# A nanobody interface on a bacterial parvulin-like PPIase

This site on a bacterial parvulin-like peptidyl-prolyl isomerase (PPIase) poses a mixed chemical problem. Leucine, methionine and phenylalanine side chains lie among histidines, charged residues and exposed loop backbone. A binder has to cover the nonpolar surface without leaving polar groups buried and unpaired.

Target sequence: MADQVGAAHILLMYAGSARSTATRSKEEALQQIKDMKTEIDNGADFGELAQQHSDCPSGASGGDLGTFGRGQMVPEFEQAAFSMEVGATSDVVETDFGYHLIQRTA

Starting nanobody: QLQLVESGGGLVQAGGSLRLSCTASGSTLIMGWFRQGPGKEREFVAVINGIEDKTYYVDSVKGRFTISRDNAKNTLYLQMNSLKSEDTAVYYCAADGRRNPSENYWGKGTRVTVSS

Folding the sequences together gives this model.
């Protein structure tokens, strides 16, 4: 059983989500993150999409979160990263901050 | 709530150097520098990953700028050498929260002006 996993994420914020300065609507953000999931499932590079679209500073480095163990991240990230095989990308995850895709990288 | 305070900006002649600092009020996962030049969108400059201190740079600053941090002081640095007029911008410190990477934080910025 792995004690550490690697993960990356993409966040799309929307007008009214927590800490957001984004102007896109909630509905637009949801459609955009779904489109990205489809692109990734069809072979698009997760890291390039993160660089192009993510609202987090980590987007500049491909959404890379590095490695972490259980108990170190909030449940949404921990549960996704530890439950997927390396290389897999989650379905859309909603948090107070917006919509995410999470990829298990190691 | 995490606060980021930048310092070190100023007026400098082309070819000169400046060192920017950003002090965080708590632990961060990822920290970085972004900049916004006159009439331009905010662009990535450099990022450092908190776990391995892995660094990433936009191509236009490679070899001239060095990002580093002192985790004991919660302080991020950007050493800027061989400055060009194109580097003129407001420089912003940014960070993700340690436990929740969805929590992104931005400083108010420090102005760098490079004169010929």

Numbering is sequential along each chain and follows no antibody scheme. Every verdict on binding comes from a computed assessment of a modelled structure, with nothing measured. Each mutant is made from, and compared with, the working design, meaning the best one so far.

## The CDR3 tip and CDR1

The N100W mutant scores far below the starting design. Binder Asn100, in the third complementarity-determining region (CDR3), rests against target Val74, and with tryptophan there the nanobody has no reliable placement. A rigid indole may be hard to fit beside this target loop.

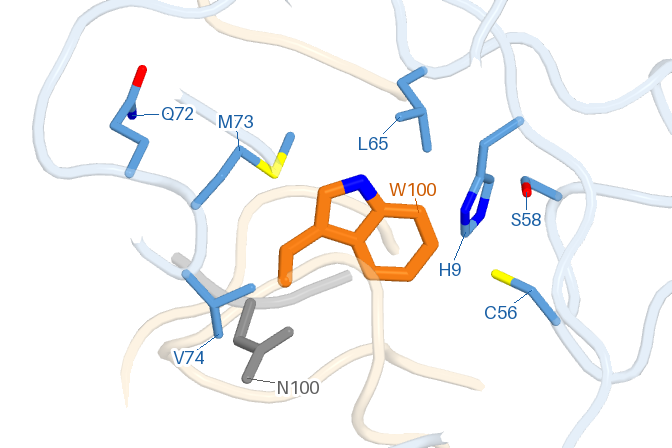
N100W near target Gln72, Met73 and Val74, with the old side chain gray, the new one orange and target residues blue. These views use one predicted model apiece and draw its polar contacts as dashes; some don't hold up in repeat predictions, and the text doesn't count them.

R98G with S102R is predicted to weaken binding greatly. Binder Arg98 only grazes target Gln72 and Met73, while Ser102 lies against target Phe97 and hydrogen-bonds to His100. The mutant's binding mode is uncertain. Glycine could loosen the loop or arginine could crowd the serine's site, and the pair cannot separate these effects.

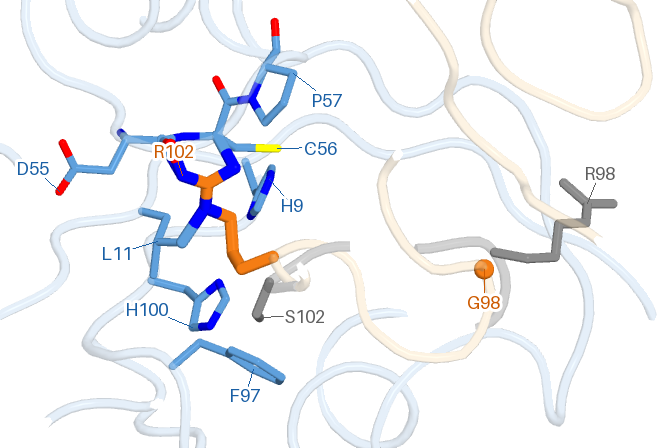
S102R and R98G, with target residues including Leu11, Phe97 and His100.

L29R with S102E gives a better predicted binder and becomes the working design. In CDR1, Leu29 touches target Leu65, whereas Arg29 lies against Met73 and hydrogen-bonds to the Thr67 backbone. Binder Glu102 trades the serine's hydrogen bond to target His100 for one to Thr95, and packs against Phe77, Thr95, Phe97 and His100. Both longer side chains plausibly help by combining packing with a polar anchor, though neither can be credited alone.

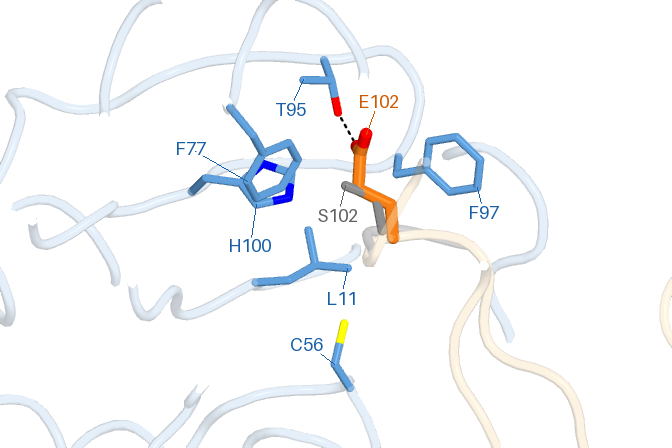
S102E among target Phe77, Thr95, Phe97 and His100.

E102S with E103Y scores far below this new working design. The mutations remove the binder glutamate that reaches target Thr95 and put a ring in place of Glu103, which rests on target Phe97. No dependable complex emerges. Since the starting design accommodates Ser102, the reversion may not be the whole explanation.

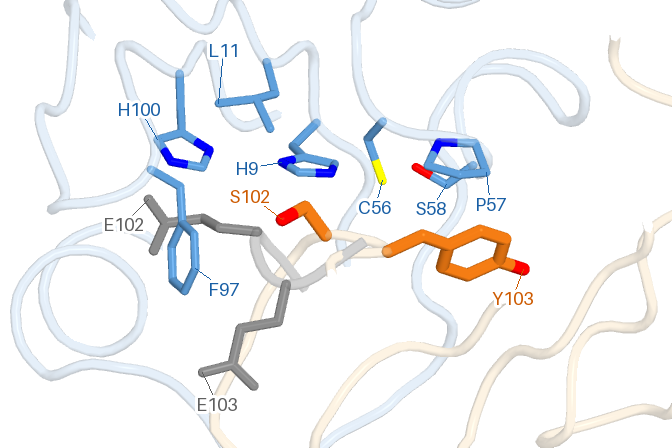
E102S and E103Y, with target Cys56, Pro57, Phe97 and His100.

Combining N100Y with E102S is predicted to be severely damaging. The binder again gives up its glutamate contacts, now while bringing an aromatic ring to the position beside target Val74. Its placement is unreliable, as with N100W, but the tyrosine's share of the loss is unknown.

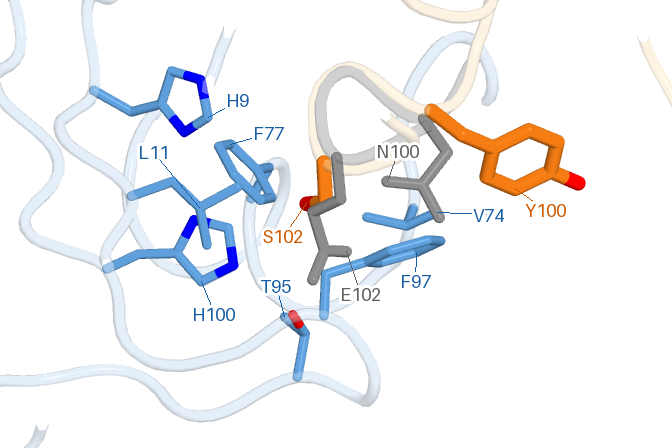
E102S and N100Y, with target Val74, Phe77, Thr95 and Phe97.

The P101T and E103W mutant is a much poorer predicted binder. Binder Pro101 nestles against target His9, Leu65, Met73 and Phe77, and Glu103 meets Phe97. Threonine would relax the backbone and bring a hydroxyl to a largely nonpolar patch, while tryptophan adds bulk. Either could explain why no convincing complex forms.

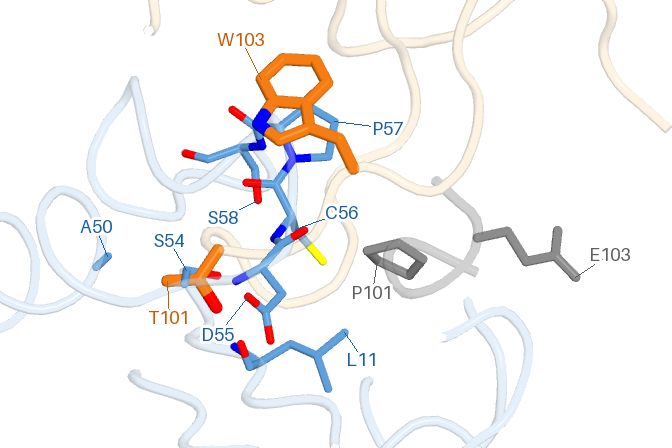
P101T and E103W laid onto the earlier design's pose, with target Leu11, Cys56 and Pro57.

## The Pro57–Asp64 stretch of the target and the adjoining CDR3 site

Y56S together with N100M is predicted to weaken binding sharply. Binder Tyr56, just beyond CDR2, lies on Ser61 in a target helix, and Asn100 still meets target Val74. The new contacts cannot be assigned. Serine probably covers less of the helix than tyrosine, although losing the asparagine's amide could also matter.

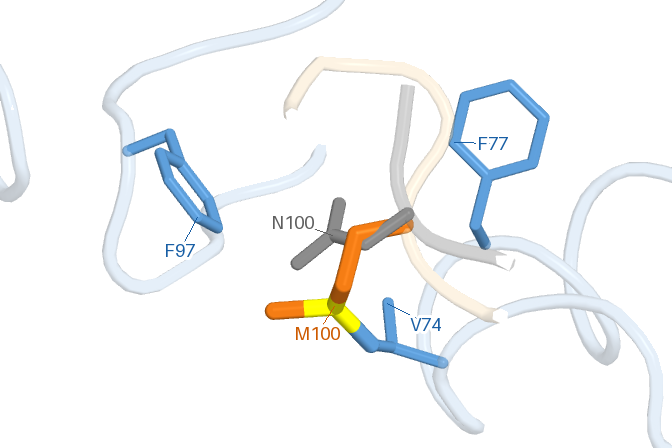
N100M with target Val74, Phe77 and Phe97.

N49Y with A95H scores far below the working design. In CDR2, Asn49 hydrogen-bonds to target Asp64, while Ala95 at the base of CDR3 just brushes target Pro57. Both mutations put rings where compact side chains sit, so crowding is a reasonable guess, but the mutant's structure is too uncertain to confirm it.

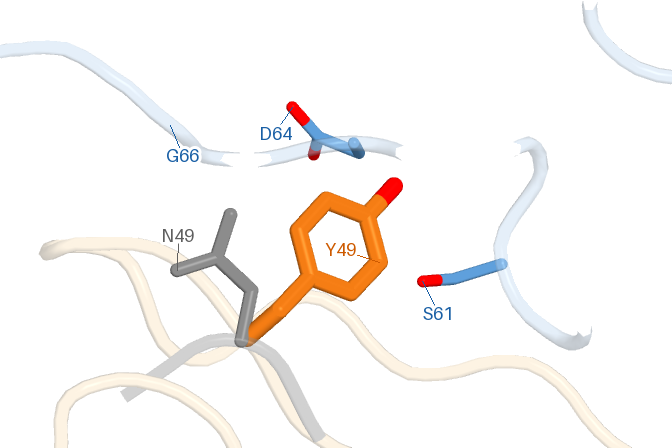
N49Y laid onto the earlier design's pose, with target Ser61, Asp64 and Gly66.

E102R alone makes a far poorer predicted binder. Binder Glu102 fits among target Phe77, Phe97 and His100 and hydrogen-bonds to Thr95, whereas the arginine mutant finds no credible placement. With serine and glutamate both accommodated here, arginine's extra length or positive charge is the likely problem.

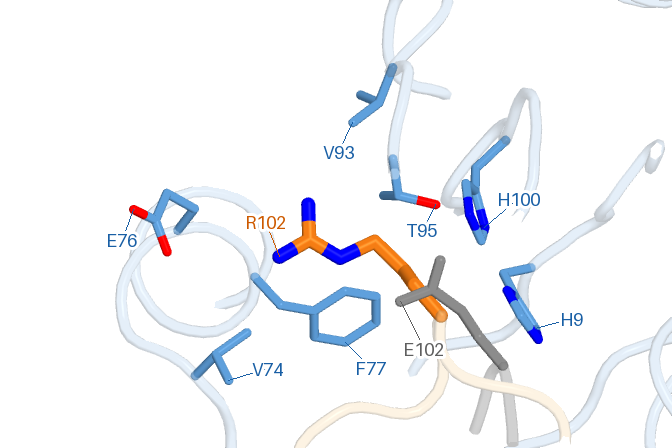
E102R with target Val74, Glu76, Phe77, Thr95 and His100.

Pairing I30Q with P101W is predicted to be highly damaging. Binder Ile30 in CDR1 rests on target Ser58, and Pro101 occupies the patch around target Leu65 and Met73. The mutant has no trustworthy binding mode. This fits a need for proline's compact ring, though here, as with P101T, a second mutation clouds the reading.

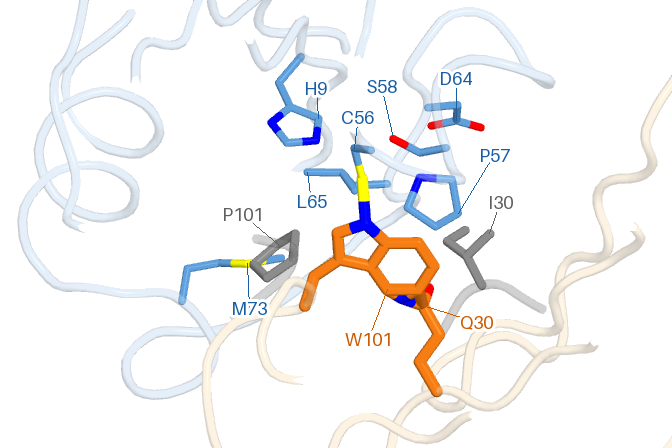
P101W and I30Q, with target His9, Ser58, Leu65 and Met73.

The Y56T and A95F mutant scores far below the working design. It removes the binder ring that covers target Ser61 and adds one where alanine only skims Pro57. No reliable contacts can be read. Lost helix coverage and a distorted CDR3 base are both possible causes.

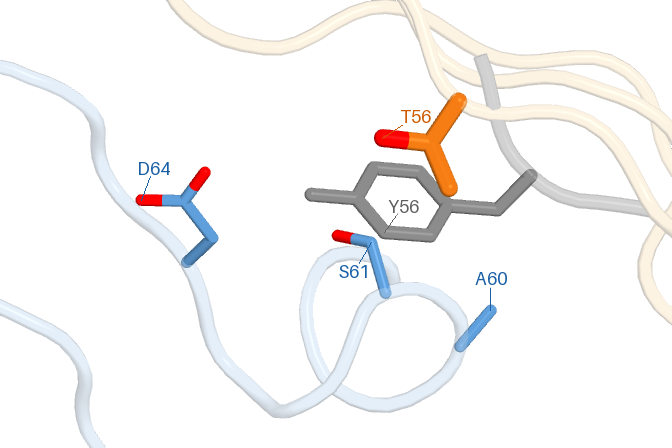
Y56T beside target Ala60, Ser61 and Asp64.

A95L plus E103Y is predicted to weaken binding drastically. The original binder residues touch target Pro57 lightly and pack against Phe97, respectively, and the mutant cannot be placed with confidence. Each enlargement tried at 95 or 103 fares badly, but always with another mutation, so a size limit remains an inference.

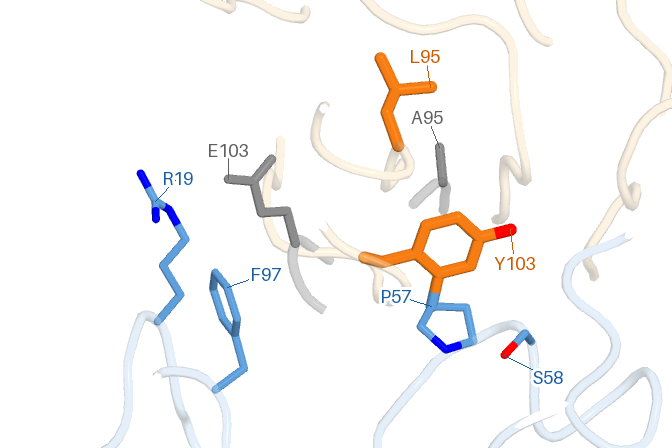
E103Y and A95L, with target Arg19, Pro57, Ser58 and Phe97.

I30T with N100W yields a much poorer predicted binder. It alters the binder residues that meet target Ser58 and Val74, and leaves the complex ill defined. Because N100W alone is enough to disrupt the modelled starting complex, this says little about threonine at 30.

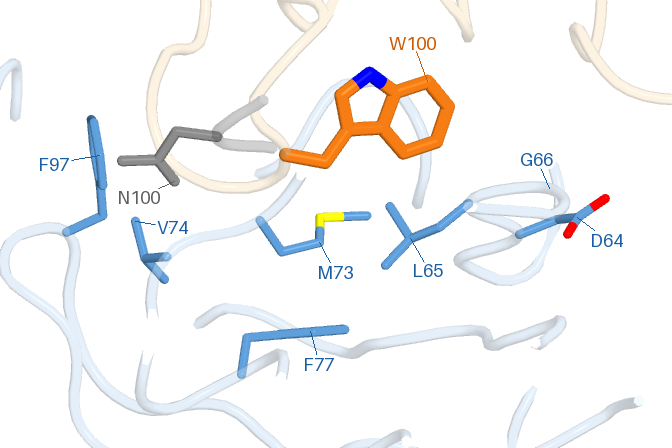
N100W with target Leu65, Met73, Val74 and Phe77.

## The end of CDR3, facing target Arg19 and Cys56

N104I scores below the working design. Binder Asn104 packs against target Cys56 and Pro57 and hydrogen-bonds to the Asp55 backbone, while its own backbone bonds to Arg19. Isoleucine keeps the packing and the Arg19 bond but loses the link to Asp55. It appears to give up a polar contact without reaching any new surface in return.

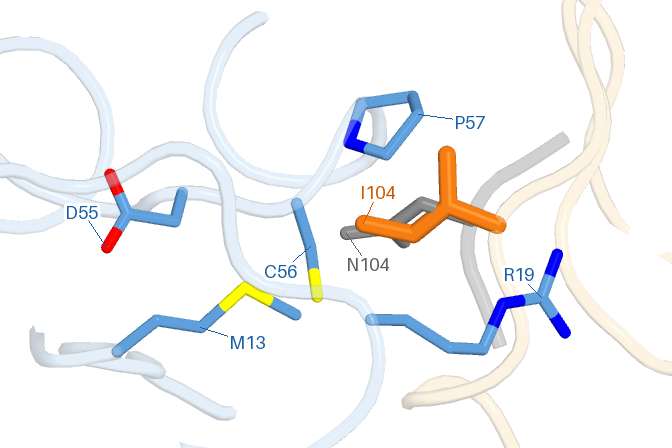
N104I with target Arg19, Asp55, Cys56 and Pro57.

Y105D is predicted to weaken binding. Binder Tyr105 lies against target Arg19, and aspartate replaces that packing with a salt bridge. Elsewhere, binder Asn49 gains a hydrogen bond to the target Asp64 backbone, but Pro101 loses target His9, Glu102 loses Phe77, and Asn104 loses its bond to Asp55. The charge pair seems a poor trade for a ring that may help seat the whole loop.

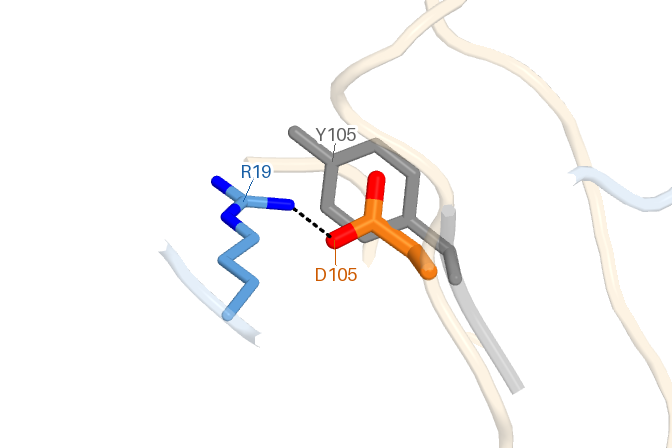
Y105D beside target Arg19.

N104P is predicted to strengthen binding greatly, and it joins L29R and S102E in the working design. Like isoleucine, proline loses the hydrogen bond to target Asp55 while keeping Cys56 and the backbone bond to Arg19. However, it leaves Pro57 and reaches target Leu11 and Met13. This nonpolar packing, perhaps with a stiffer backbone, may be what separates the two mutations.

The nanobody also shifts on the target. Binder Arg29 leaves target Thr67 and Met73 to hydrogen-bond with the Asp64 backbone. Binder Ile30 gains contact with target Pro57 as Ala94 loses it, and framework Gln36 gains a hydrogen bond to target Thr23. The benefit may therefore be spread across the interface.

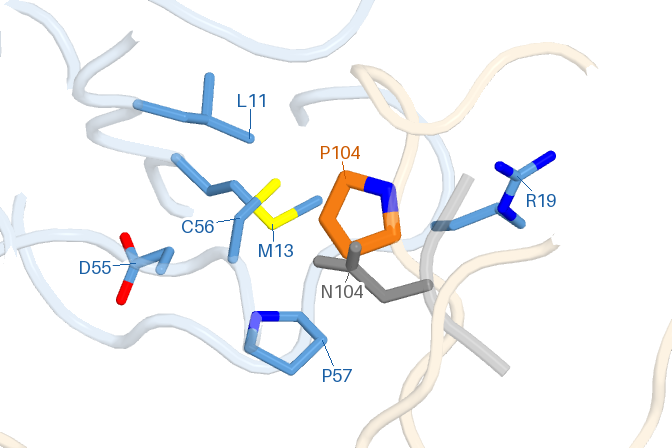
N104P with target Leu11, Met13, Arg19, Asp55 and Cys56.

## The Gln72–Val74 loop of the target

E52D with N100R is predicted to be tolerated, scoring about level with the working design, and is not carried forward. In CDR2, Glu52 sits near the like charge of target Asp64, while the shorter aspartate makes no steady contact. Binder Asn100, which now hydrogen-bonds to the target Gln72 backbone, gives way to an arginine lying along Met73 and Val74. The mutations may each be neutral, or relief of repulsion may offset a loss at 100.

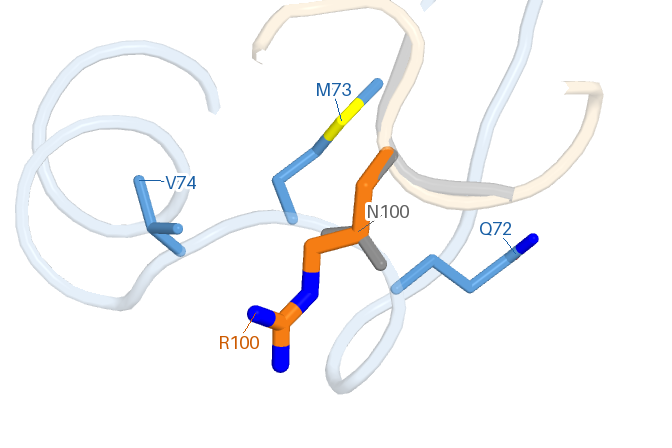
N100R beside target Gln72, Met73 and Val74.

N100W, now made alongside Pro104, scores far below the working design. The binder loses the asparagine that bonds to target Gln72, and its placement becomes unreliable. Given the tolerance of the arginine mutant, shape and polarity probably matter more than length: arginine can bend and leave its tip in water, which a rigid indole cannot do so easily.

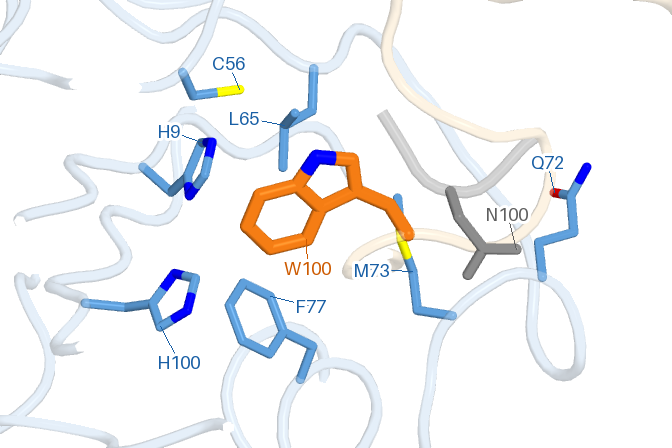
N100W with target Leu65, Gln72, Met73 and Phe77.

## The whole interface

The best design carries L29R, S102E and N104P. It is a far better predicted binder than the starting nanobody, and its interface is modelled with confidence.

Final sequence: QLQLVESGGGLVQAGGSLRLSCTASGSTRIMGWFRQGPGKEREFVAVINGIEDKTYYVDSVKGRFTISRDNAKNTLYLQMNSLKSEDTAVYYCAADGRRNPEEPYWGKGTRVTVSS

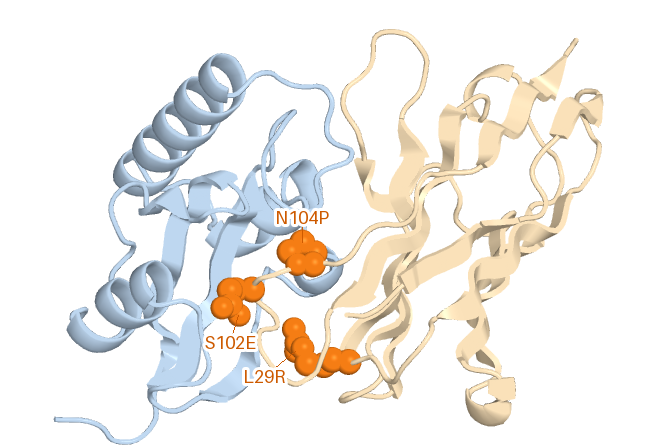
The final complex, with the target pale blue, the binder pale orange and side chains that differ from the start as orange spheres.

The predictions favor an interface built around binder positions 100 to 105. Prolines cover the nonpolar patches, with Pro101 on target Leu65 and Met73, and Pro104 on Leu11, Met13 and Cys56. Pro104 has the clearest support, since its gain comes from a single mutation. Glu102 and Arg29 are favored as a pair. In the final model, Glu102 packs against target Met73 and Phe77 and bonds to the Val74 backbone, while Arg29 bonds to the Asp64 backbone. Position 100 suits asparagine, with arginine a possible alternative, and position 105 prefers tyrosine to aspartate against target Arg19.

Around this core, the model places hydrophobic and aromatic binder residues (Ile30, Phe34, Phe44, Val47 and Tyr56) over the target's Pro57 to Ser61 stretch. Binder Trp106 covers target Met13, and framework Arg42 forms a salt bridge with target Asp55. Most of these supporting positions are untested by mutation.

The predictions argue directly against tryptophan at 100 and arginine at 102, and less strongly against isoleucine at 104 and aspartate at 105. Paired mutants also advise caution about replacing Pro101, Ile30 or Asn49, shrinking Tyr56, enlarging Ala95, putting tyrosine or methionine at 100, or making 103 aromatic. Overall, they favor a compact, constrained CDR3 with polar anchors over added aromatic bulk.